Substitutions in a minibinder against a Streptomyces carrier domain-containing protein

The target is a carrier domain-containing protein from Streptomyces.

Target sequence: MADITVQDFDEATLADLVHEYFQVPRDQLHAVATLDELGLDSLALMELMVVLEERSGMELLDRLKDLSLVSTLRDAAQVIKEAVDASARKAVVSHPAGLPNPAA

Starting binder sequence: PSEATVAEAAFLTMRHFVREAGVSPRKLRRLMWRILAAMGLPLEGLRPKPEFFEPLSPEDRRIARRIRAEFRRMLRRLA

Co-folded model of the target and the binder:
Amino acid sequence: MADITVQDFDEATLADLVHEYFQVPRDQLHAVATLDELGLDSLALMELMVVLEERSGMELLDRLKDLSLVSTLRDAAQVIKEAVDASARKAVVSHPAGLPNPAA
Amino acid sequence: PSEATVAEAAFLTMRHFVREAGVSPRKLRRLMWRILAAMGLPLEGLRPKPEFFEPLSPEDRRIARRIRAEFRRMLRRLA
Repeated sequence: MADITVQDFDEATLADLVHEYFQVPRDQLHAVATLDELGLDSLALMELMVVLEERSGMELLDRLKDLSLVSTLRDAAQVIKEAVDASARKAVVSHPAGLPNPAA
Repeated sequence: PSEATVAEAAFLTMRHFVREAGVSPRKLRRLMWRILAAMGLPLEGLRPKPEFFEPLSPEDRRIARRIRAEFRRMLRRLA
């Protein structure tokens, strides 16, 4: 079951997650703030990645290895969006070529 | 082990326990931090919260032992 939070992922969605999971005040969550400046560390990033994998049902590790603490909220959101979009394309390729199962 | 290897093993271990044991990601961050600290393993930039230093419940200690065992297994696999 895909969580709407990962569909059409954007900077605002990431800001909501950072506010919710790491208690960062919303007035600090501007587009050019880096994740490091917001107080996140490497394990906090891993928590975020596990949350994203859980909500999406996707394995995102290989694509999210490029996510870094020096990324801004804007850049990190773009990395996450691309990872989710690419993983959605890979899931389609991994099923038998061609048809999704429309009848189920 | 290199910092990159430690990071990958930590992530794979956290994923494993979310999937297989239903441990919340927030709890896993705290328990993984304690394990890394206890083992003296390098992971740059960690900023533990004050609550990470509080004593673990007996149940969380049992979970932490399981997490440590899996993390050691992942480290060996990735080495």

All structures, and the effects of all sequence changes, are computed predictions rather than measurements.

Following two substitutions, R to E at position 15 and R to H at position 47, the binder is predicted to bind far more weakly than the starting design, which remains the current lead. Binder R15, in helix 1, originally forms salt bridges with target E53 and E59, while loop residue R47 forms one with target D36. The variant cannot be placed reliably on the target. Repulsion between the new glutamate and the two target glutamates is a plausible cause, although the substitutions are not separated here.

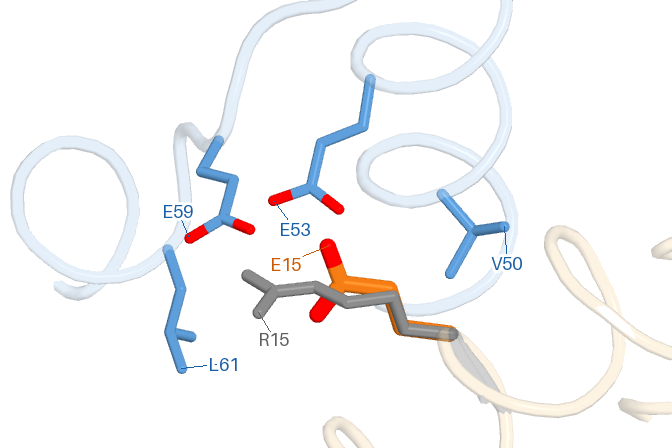
R to E at position 15, overlaid on the earlier pose near target E53 and E59, with the old side chain gray, the new one orange and target residues blue. Here and below, any dashes link polar atoms that lie close in one sampled model; the text counts only contacts that most of the models share.

Combining M to G at position 14 with R to E at position 29 severely compromises predicted affinity. In the current lead, M14 rests against target M46, and R29 in helix 2 lies across target F22, L43 and A44 while pairing with E47. No dependable binding geometry emerges for the variant. Either change could be responsible, since glycine removes a nonpolar contact and tends to destabilize helices, while glutamate would face a like charge.

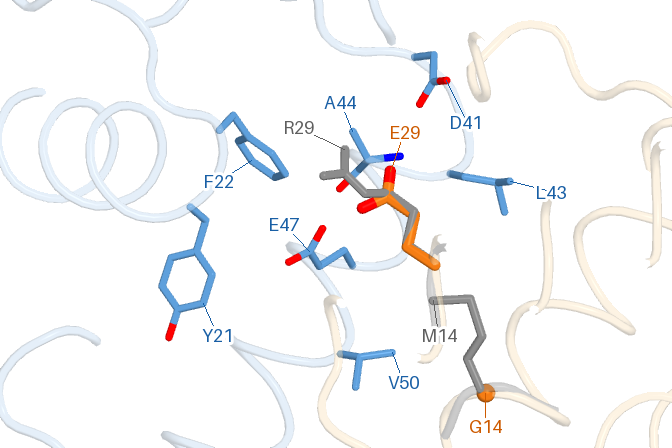
M to G at position 14 and R to E at position 29, overlaid on the earlier pose near target F22, L43, A44 and E47.

A variant with L to W at position 36 and L to R at position 46 is expected to bind more weakly than the current lead. Both binder leucines, one in helix 2 and one in the loop, contact target L43. W36 keeps that contact and adds target M46, whereas R46 instead meets target G39 and hydrogen bonds to the D36 backbone. The new contacts may not repay the loss of a leucine beside target L43, though the bulk of tryptophan could also contribute.

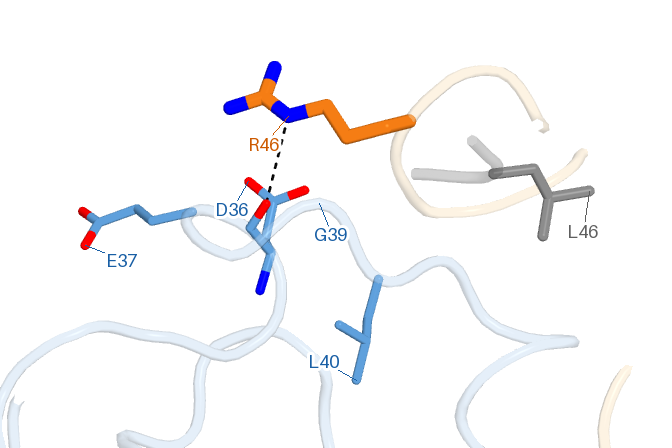
L to R at position 46 near target D36 and G39, with the old binder overlaid on the new pose.

The variant carrying F to Y at position 52 is modelled as binding less tightly than the current lead. Binder F52, in the loop, has no persistent target contact, and the added hydroxyl lets Y52 hydrogen bond to target D41. Elsewhere, binder G45 and K49 gain hydrogen bonds to the target backbone, but R15 and R19 both lose their salt bridges to target E59. The losses along helix 1 may outweigh the gains in the loop.

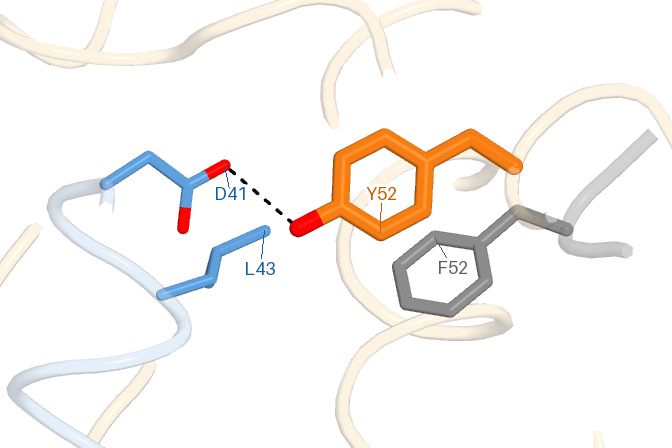
F to Y at position 52, with target D41 and L43.

The pair F to Y at position 11 and E to V at position 44 underperforms the current lead in predicted binding. Binder F11, in helix 1, sits among target M46, M49, V50, E53 and L61, and Y11 retains all but E53. Loop position 44 bonds to target S42 through its backbone, which valine also does. A hydroxyl may suit the largely nonpolar site around position 11 poorly, but a cost from valine cannot be excluded.

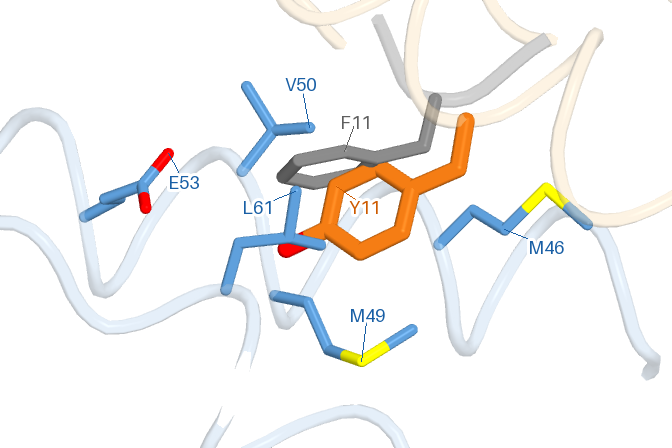
F to Y at position 11, with target M46, M49, V50, E53 and L61.

Following R to G at position 47, the binder is predicted to bind about as strongly as before, and the substitution is not carried forward. Glycine gives up arginine's salt bridge and hydrogen bond to target D36 but keeps the backbone hydrogen bond to target D41. Nearby, binder L43 reaches target M46 and binder G45 bonds to target S42. The arginine side chain thus appears dispensable, perhaps because the loop compensates, which points toward position 15 as the larger problem in the first variant.

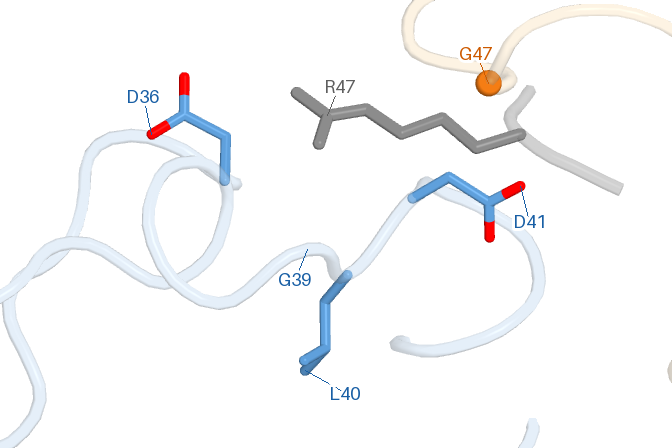
R to G at position 47, with target D36, G39, L40 and D41.

The substitution R to Y at position 47 lowers computed affinity. Tyrosine also forfeits the bonds to target D36 and keeps the backbone bond to D41, while lying against target L40 and D41. Binder R15 loses its salt bridge to target E59. Because glycine is tolerated here, the cost more likely comes from accommodating an aromatic ring than from removing the charge.

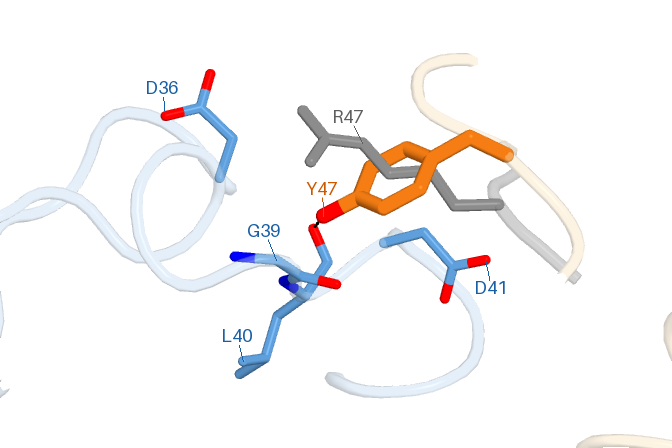
R to Y at position 47, with target D36, G39, L40 and D41.

With L to A at position 46 and K to A at position 49, the binder is expected to bind more weakly than the current lead. Binder A46 no longer reaches target L43 and only grazes D41 and S42, and binder L36 loses its hold on target L43 as well. Loop position 49 has no stable contact in either form. Reduced burial of target L43 is therefore the more evident explanation, although neither change is tested alone.

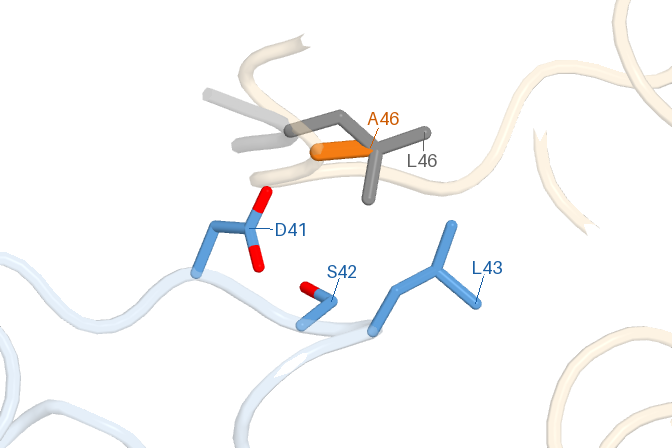
L to A at position 46, with target D41, S42 and L43.

The variant combining L to Q at position 43 with L to K at position 46 is predicted to bind far less tightly than the current lead. Binder Q43 loses the leucine's contact with target S42, and K46 leaves target L43 to form a salt bridge and a hydrogen bond with target D36. Both binder salt bridges to target E59 also disappear. A new charge pair seems to be a poor replacement for the packing of two loop leucines.

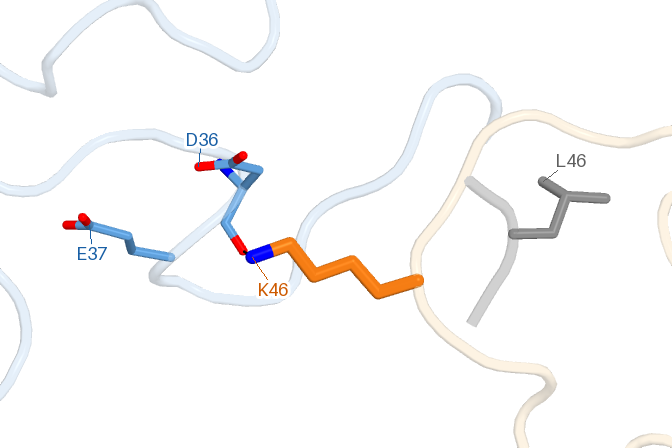
L to K at position 46 near target D36 and E37, with the old binder overlaid on the new pose.

Together, A to L at position 7 and R to L at position 15 fall short of the current lead in modelled binding. In helix 1, L7 makes contacts with target S42 and M46, where alanine only skims M46. L15 touches target E53 but cannot form arginine's salt bridges, and binder R19 also lets go of target E59. The added nonpolar contact probably fails to offset the lost pairing with this acidic patch.

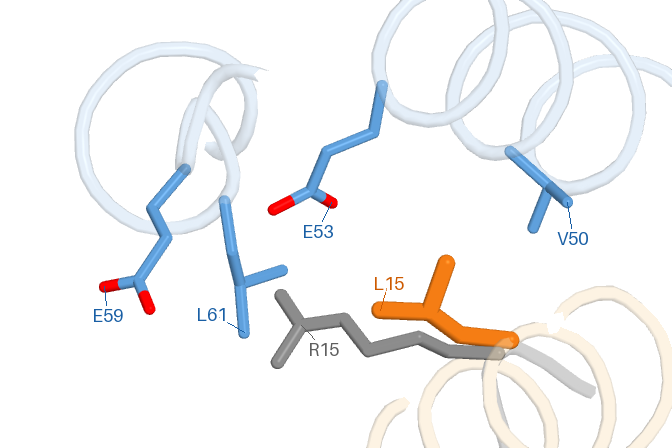
R to L at position 15, with target V50, E53, E59 and L61.

Following R to L at position 26, the binder is predicted to bind more weakly. Binder R26, in helix 2, donates a hydrogen bond to the backbone of target Y21. Leucine has no side-chain donor and only brushes target E47, and contacts from binder R15 and R19 to target E59 also thin out. The result suggests a benefit from the hydrogen bond, or from positive charge near an acidic surface.

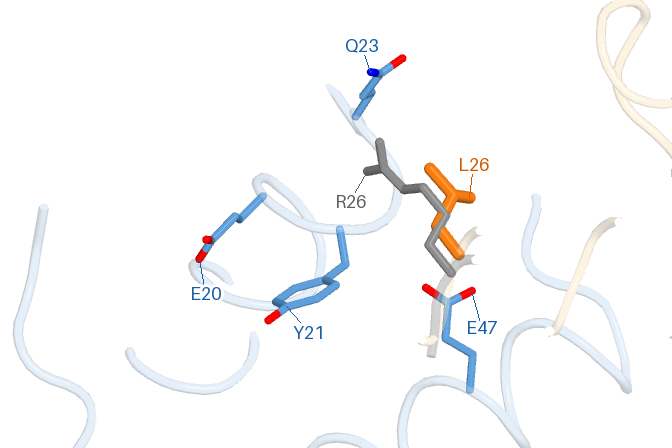
R to L at position 26, with target E20, Y21, Q23 and E47.

The substitution R to K at position 15 sharply reduces predicted affinity. Although the charge is preserved, K15 forms neither salt bridge to target E53 and E59 and lies against target L61 instead. Binder F11 also loses contact with target V50 and E53. Positive charge alone appears insufficient, and the longer reach and multiple hydrogen bond donors of arginine may be needed to engage both glutamates.

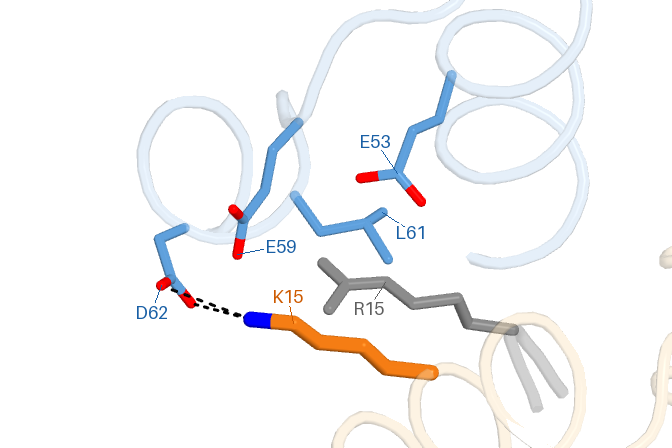
R to K at position 15, with target E53, E59, L61 and D62.

A variant with A to I at position 7 and R to M at position 26 is computed to bind much more weakly than the current lead. Binder I7 gains firmer contact with target M46, but M26 loses the bond to the target Y21 backbone, and binder R15 separates from target E59. The direction agrees with the earlier leucine at position 26. The larger penalty could reflect β-branched isoleucine in helix 1, but the contacts do not settle this.

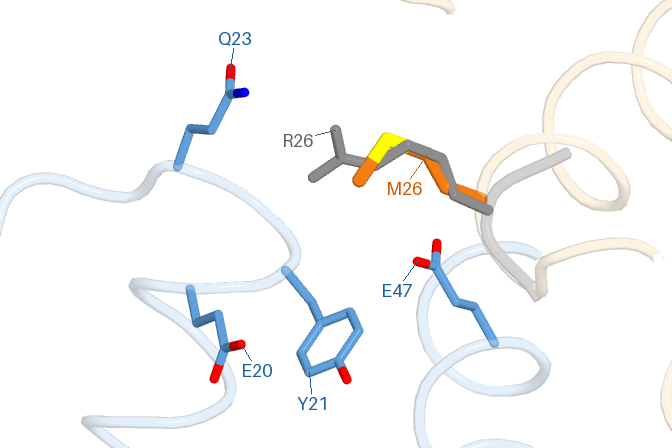
R to M at position 26, with target E20, Y21, Q23 and E47.

The variant bearing R to Y at position 26 and K to R at position 49 is expected to bind far less tightly than the current lead. Binder Y26 loses the bond to target Y21 and scarcely reaches E47, while R49 gains only a marginal contact with target F22. Leucine, methionine and tyrosine at position 26 thus all accompany weaker predicted binding. This supports a preference for arginine, although only leucine is tested alone.

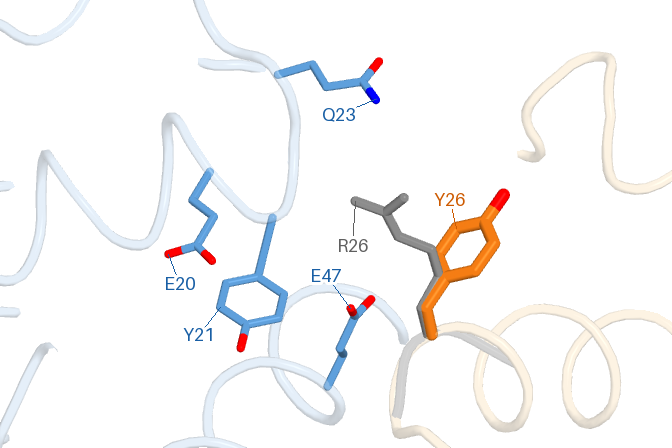
R to Y at position 26, with target E20, Y21, Q23 and E47.

The pair R to I at position 30 and F to Y at position 52 outperforms the starting design in predicted binding, and this variant becomes the current lead. Unlike phenylalanine, Y52 both hydrogen bonds to target D41 and rests against it. Binder L43, G45 and K49 gain contacts with target M46, S42 and G39, respectively, although R15 loses its bridge to target E59. Since Y52 alone is unfavorable, I30 makes the difference in this background. Position 30, in helix 2, has no lasting target contact before or after, so its effect is presumably indirect.

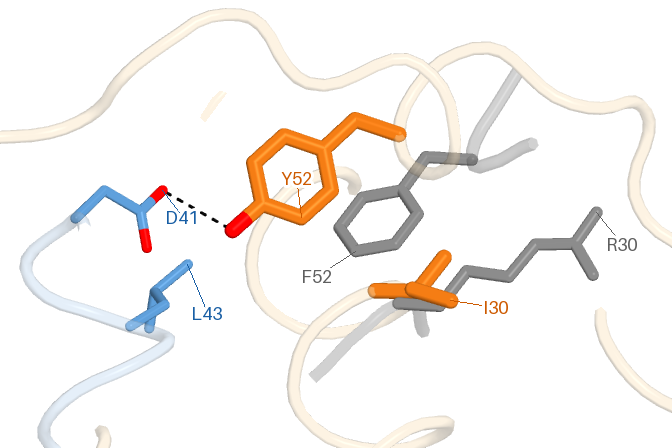
R to I at position 30 and F to Y at position 52, with target D41 and L43.

Adding F to Y at position 11 and L to M at position 12 to the new lead greatly compromises modelled affinity. Y11 gains a hydrogen bond to target E53 but loses target M46, as do binder A10 and M14. M12 lacks the leucine's contact with target L61. Helix 1 appears to sit less well on the nonpolar surface, consistent with the earlier Y11 variant, though both results involve a second substitution.

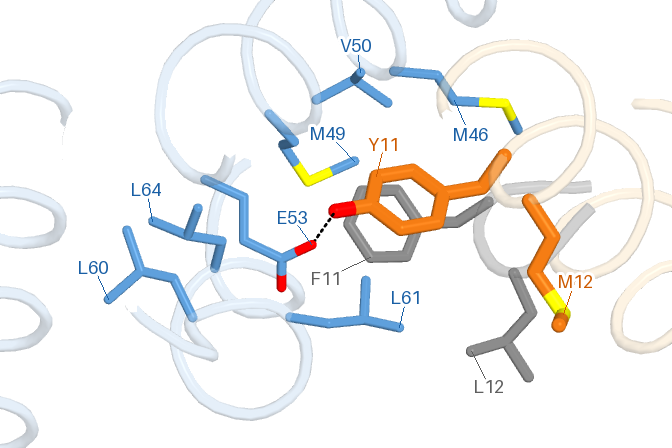
F to Y at position 11 and L to M at position 12, with target M46, M49, V50, E53 and L61.

With A to T at position 10, the binder is predicted to bind more strongly than the current lead, and T10 is carried forward alongside I30 and Y52. Both alanine and threonine at this helix 1 position contact target M46. Binder R15 regains its salt bridge to target E59, while binder L12 and M32 lose contact with target L61 and L43, respectively. The somewhat larger side chain may adjust how the helix is seated, though its own contacts do not explain the gain.

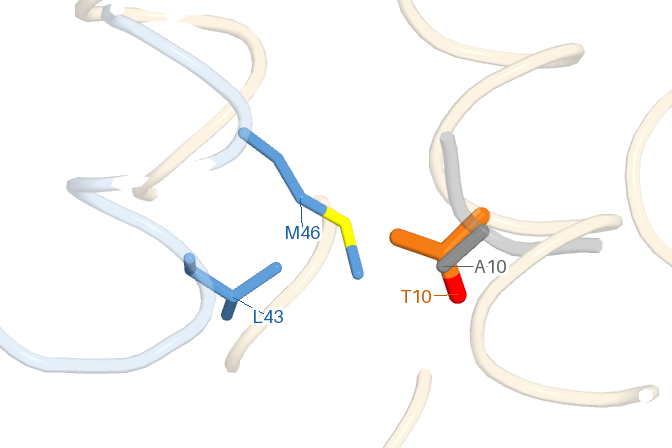
A to T at position 10, with target L43 and M46.

The variant with R to K at position 15 and L to I at position 46 is computed to bind far less tightly than the current lead. I46 preserves the contact with target L43, whereas K15 pairs with target E53 but not E59. A new salt bridge from binder R19 to target E54 does not rescue the design. The result echoes that of K15 alone, although isoleucine may add to the cost.

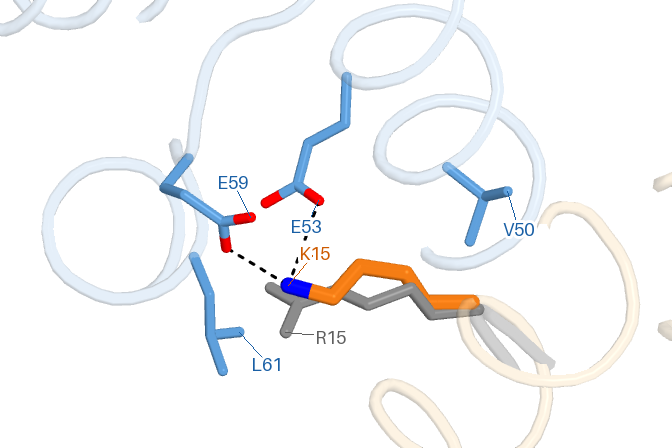
R to K at position 15, with target V50, E53, E59 and L61.

The pair R to E at position 61 and M to E at position 74 underperforms the current lead in predicted binding. Both binder positions lie in helix 3 and have no steady contact with the target in either design, so the contacts do not explain the result. The added negative charge could be unfavorable near an acidic target, or it could disturb the binder's own fold.

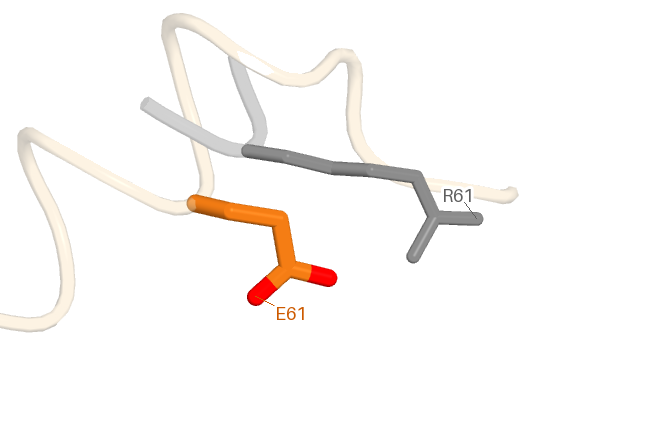
R to E at position 61, with no target residue near enough to be drawn.

The best design overall carries A to T at position 10, R to I at position 30 and F to Y at position 52. It is predicted to bind far more strongly than the starting design, and its interface is modelled with confidence.

Final binder sequence: PSEATVAEATFLTMRHFVREAGVSPRKLRILMWRILAAMGLPLEGLRPKPEYFEPLSPEDRRIARRIRAEFRRMLRRLA

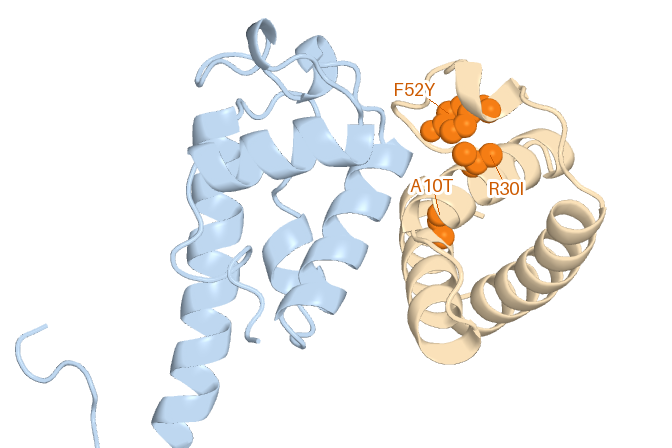
The final complex, with the target pale blue, the binder pale orange and the side chains that differ from the start shown as orange spheres.

The predictions favor a binder that covers the target's nonpolar surface at L43, M46, M49, V50 and L61 and meets the surrounding acidic residues with arginine. On binder helix 1, this means phenylalanine at position 11, supported by nonpolar M14 and V18, and threonine in preference to alanine at position 10. Binder R15 and R19 pair with target E53 and E59, and position 15 favors arginine even over lysine. On helix 2, R29 pairs with target E47, while W33 and L36 join loop residues L43 and L46 around target L43. Arginine is also favored at position 26, although its bond to target Y21 is not among the final contacts.

In the binder loop, the predictions favor backbone hydrogen bonds from positions 44, 45 and 47 to target S42 and D41, along with Y52 against target D41 when I30 accompanies it. Position 47 accepts glycine as well as arginine, but tyrosine there is disfavored. The predictions also argue against replacing R15 or R26. With less certainty, because the evidence comes from paired substitutions, they disfavor tyrosine at position 11, small or polar replacements for the loop leucines, and added negative charge at position 29 or on helix 3.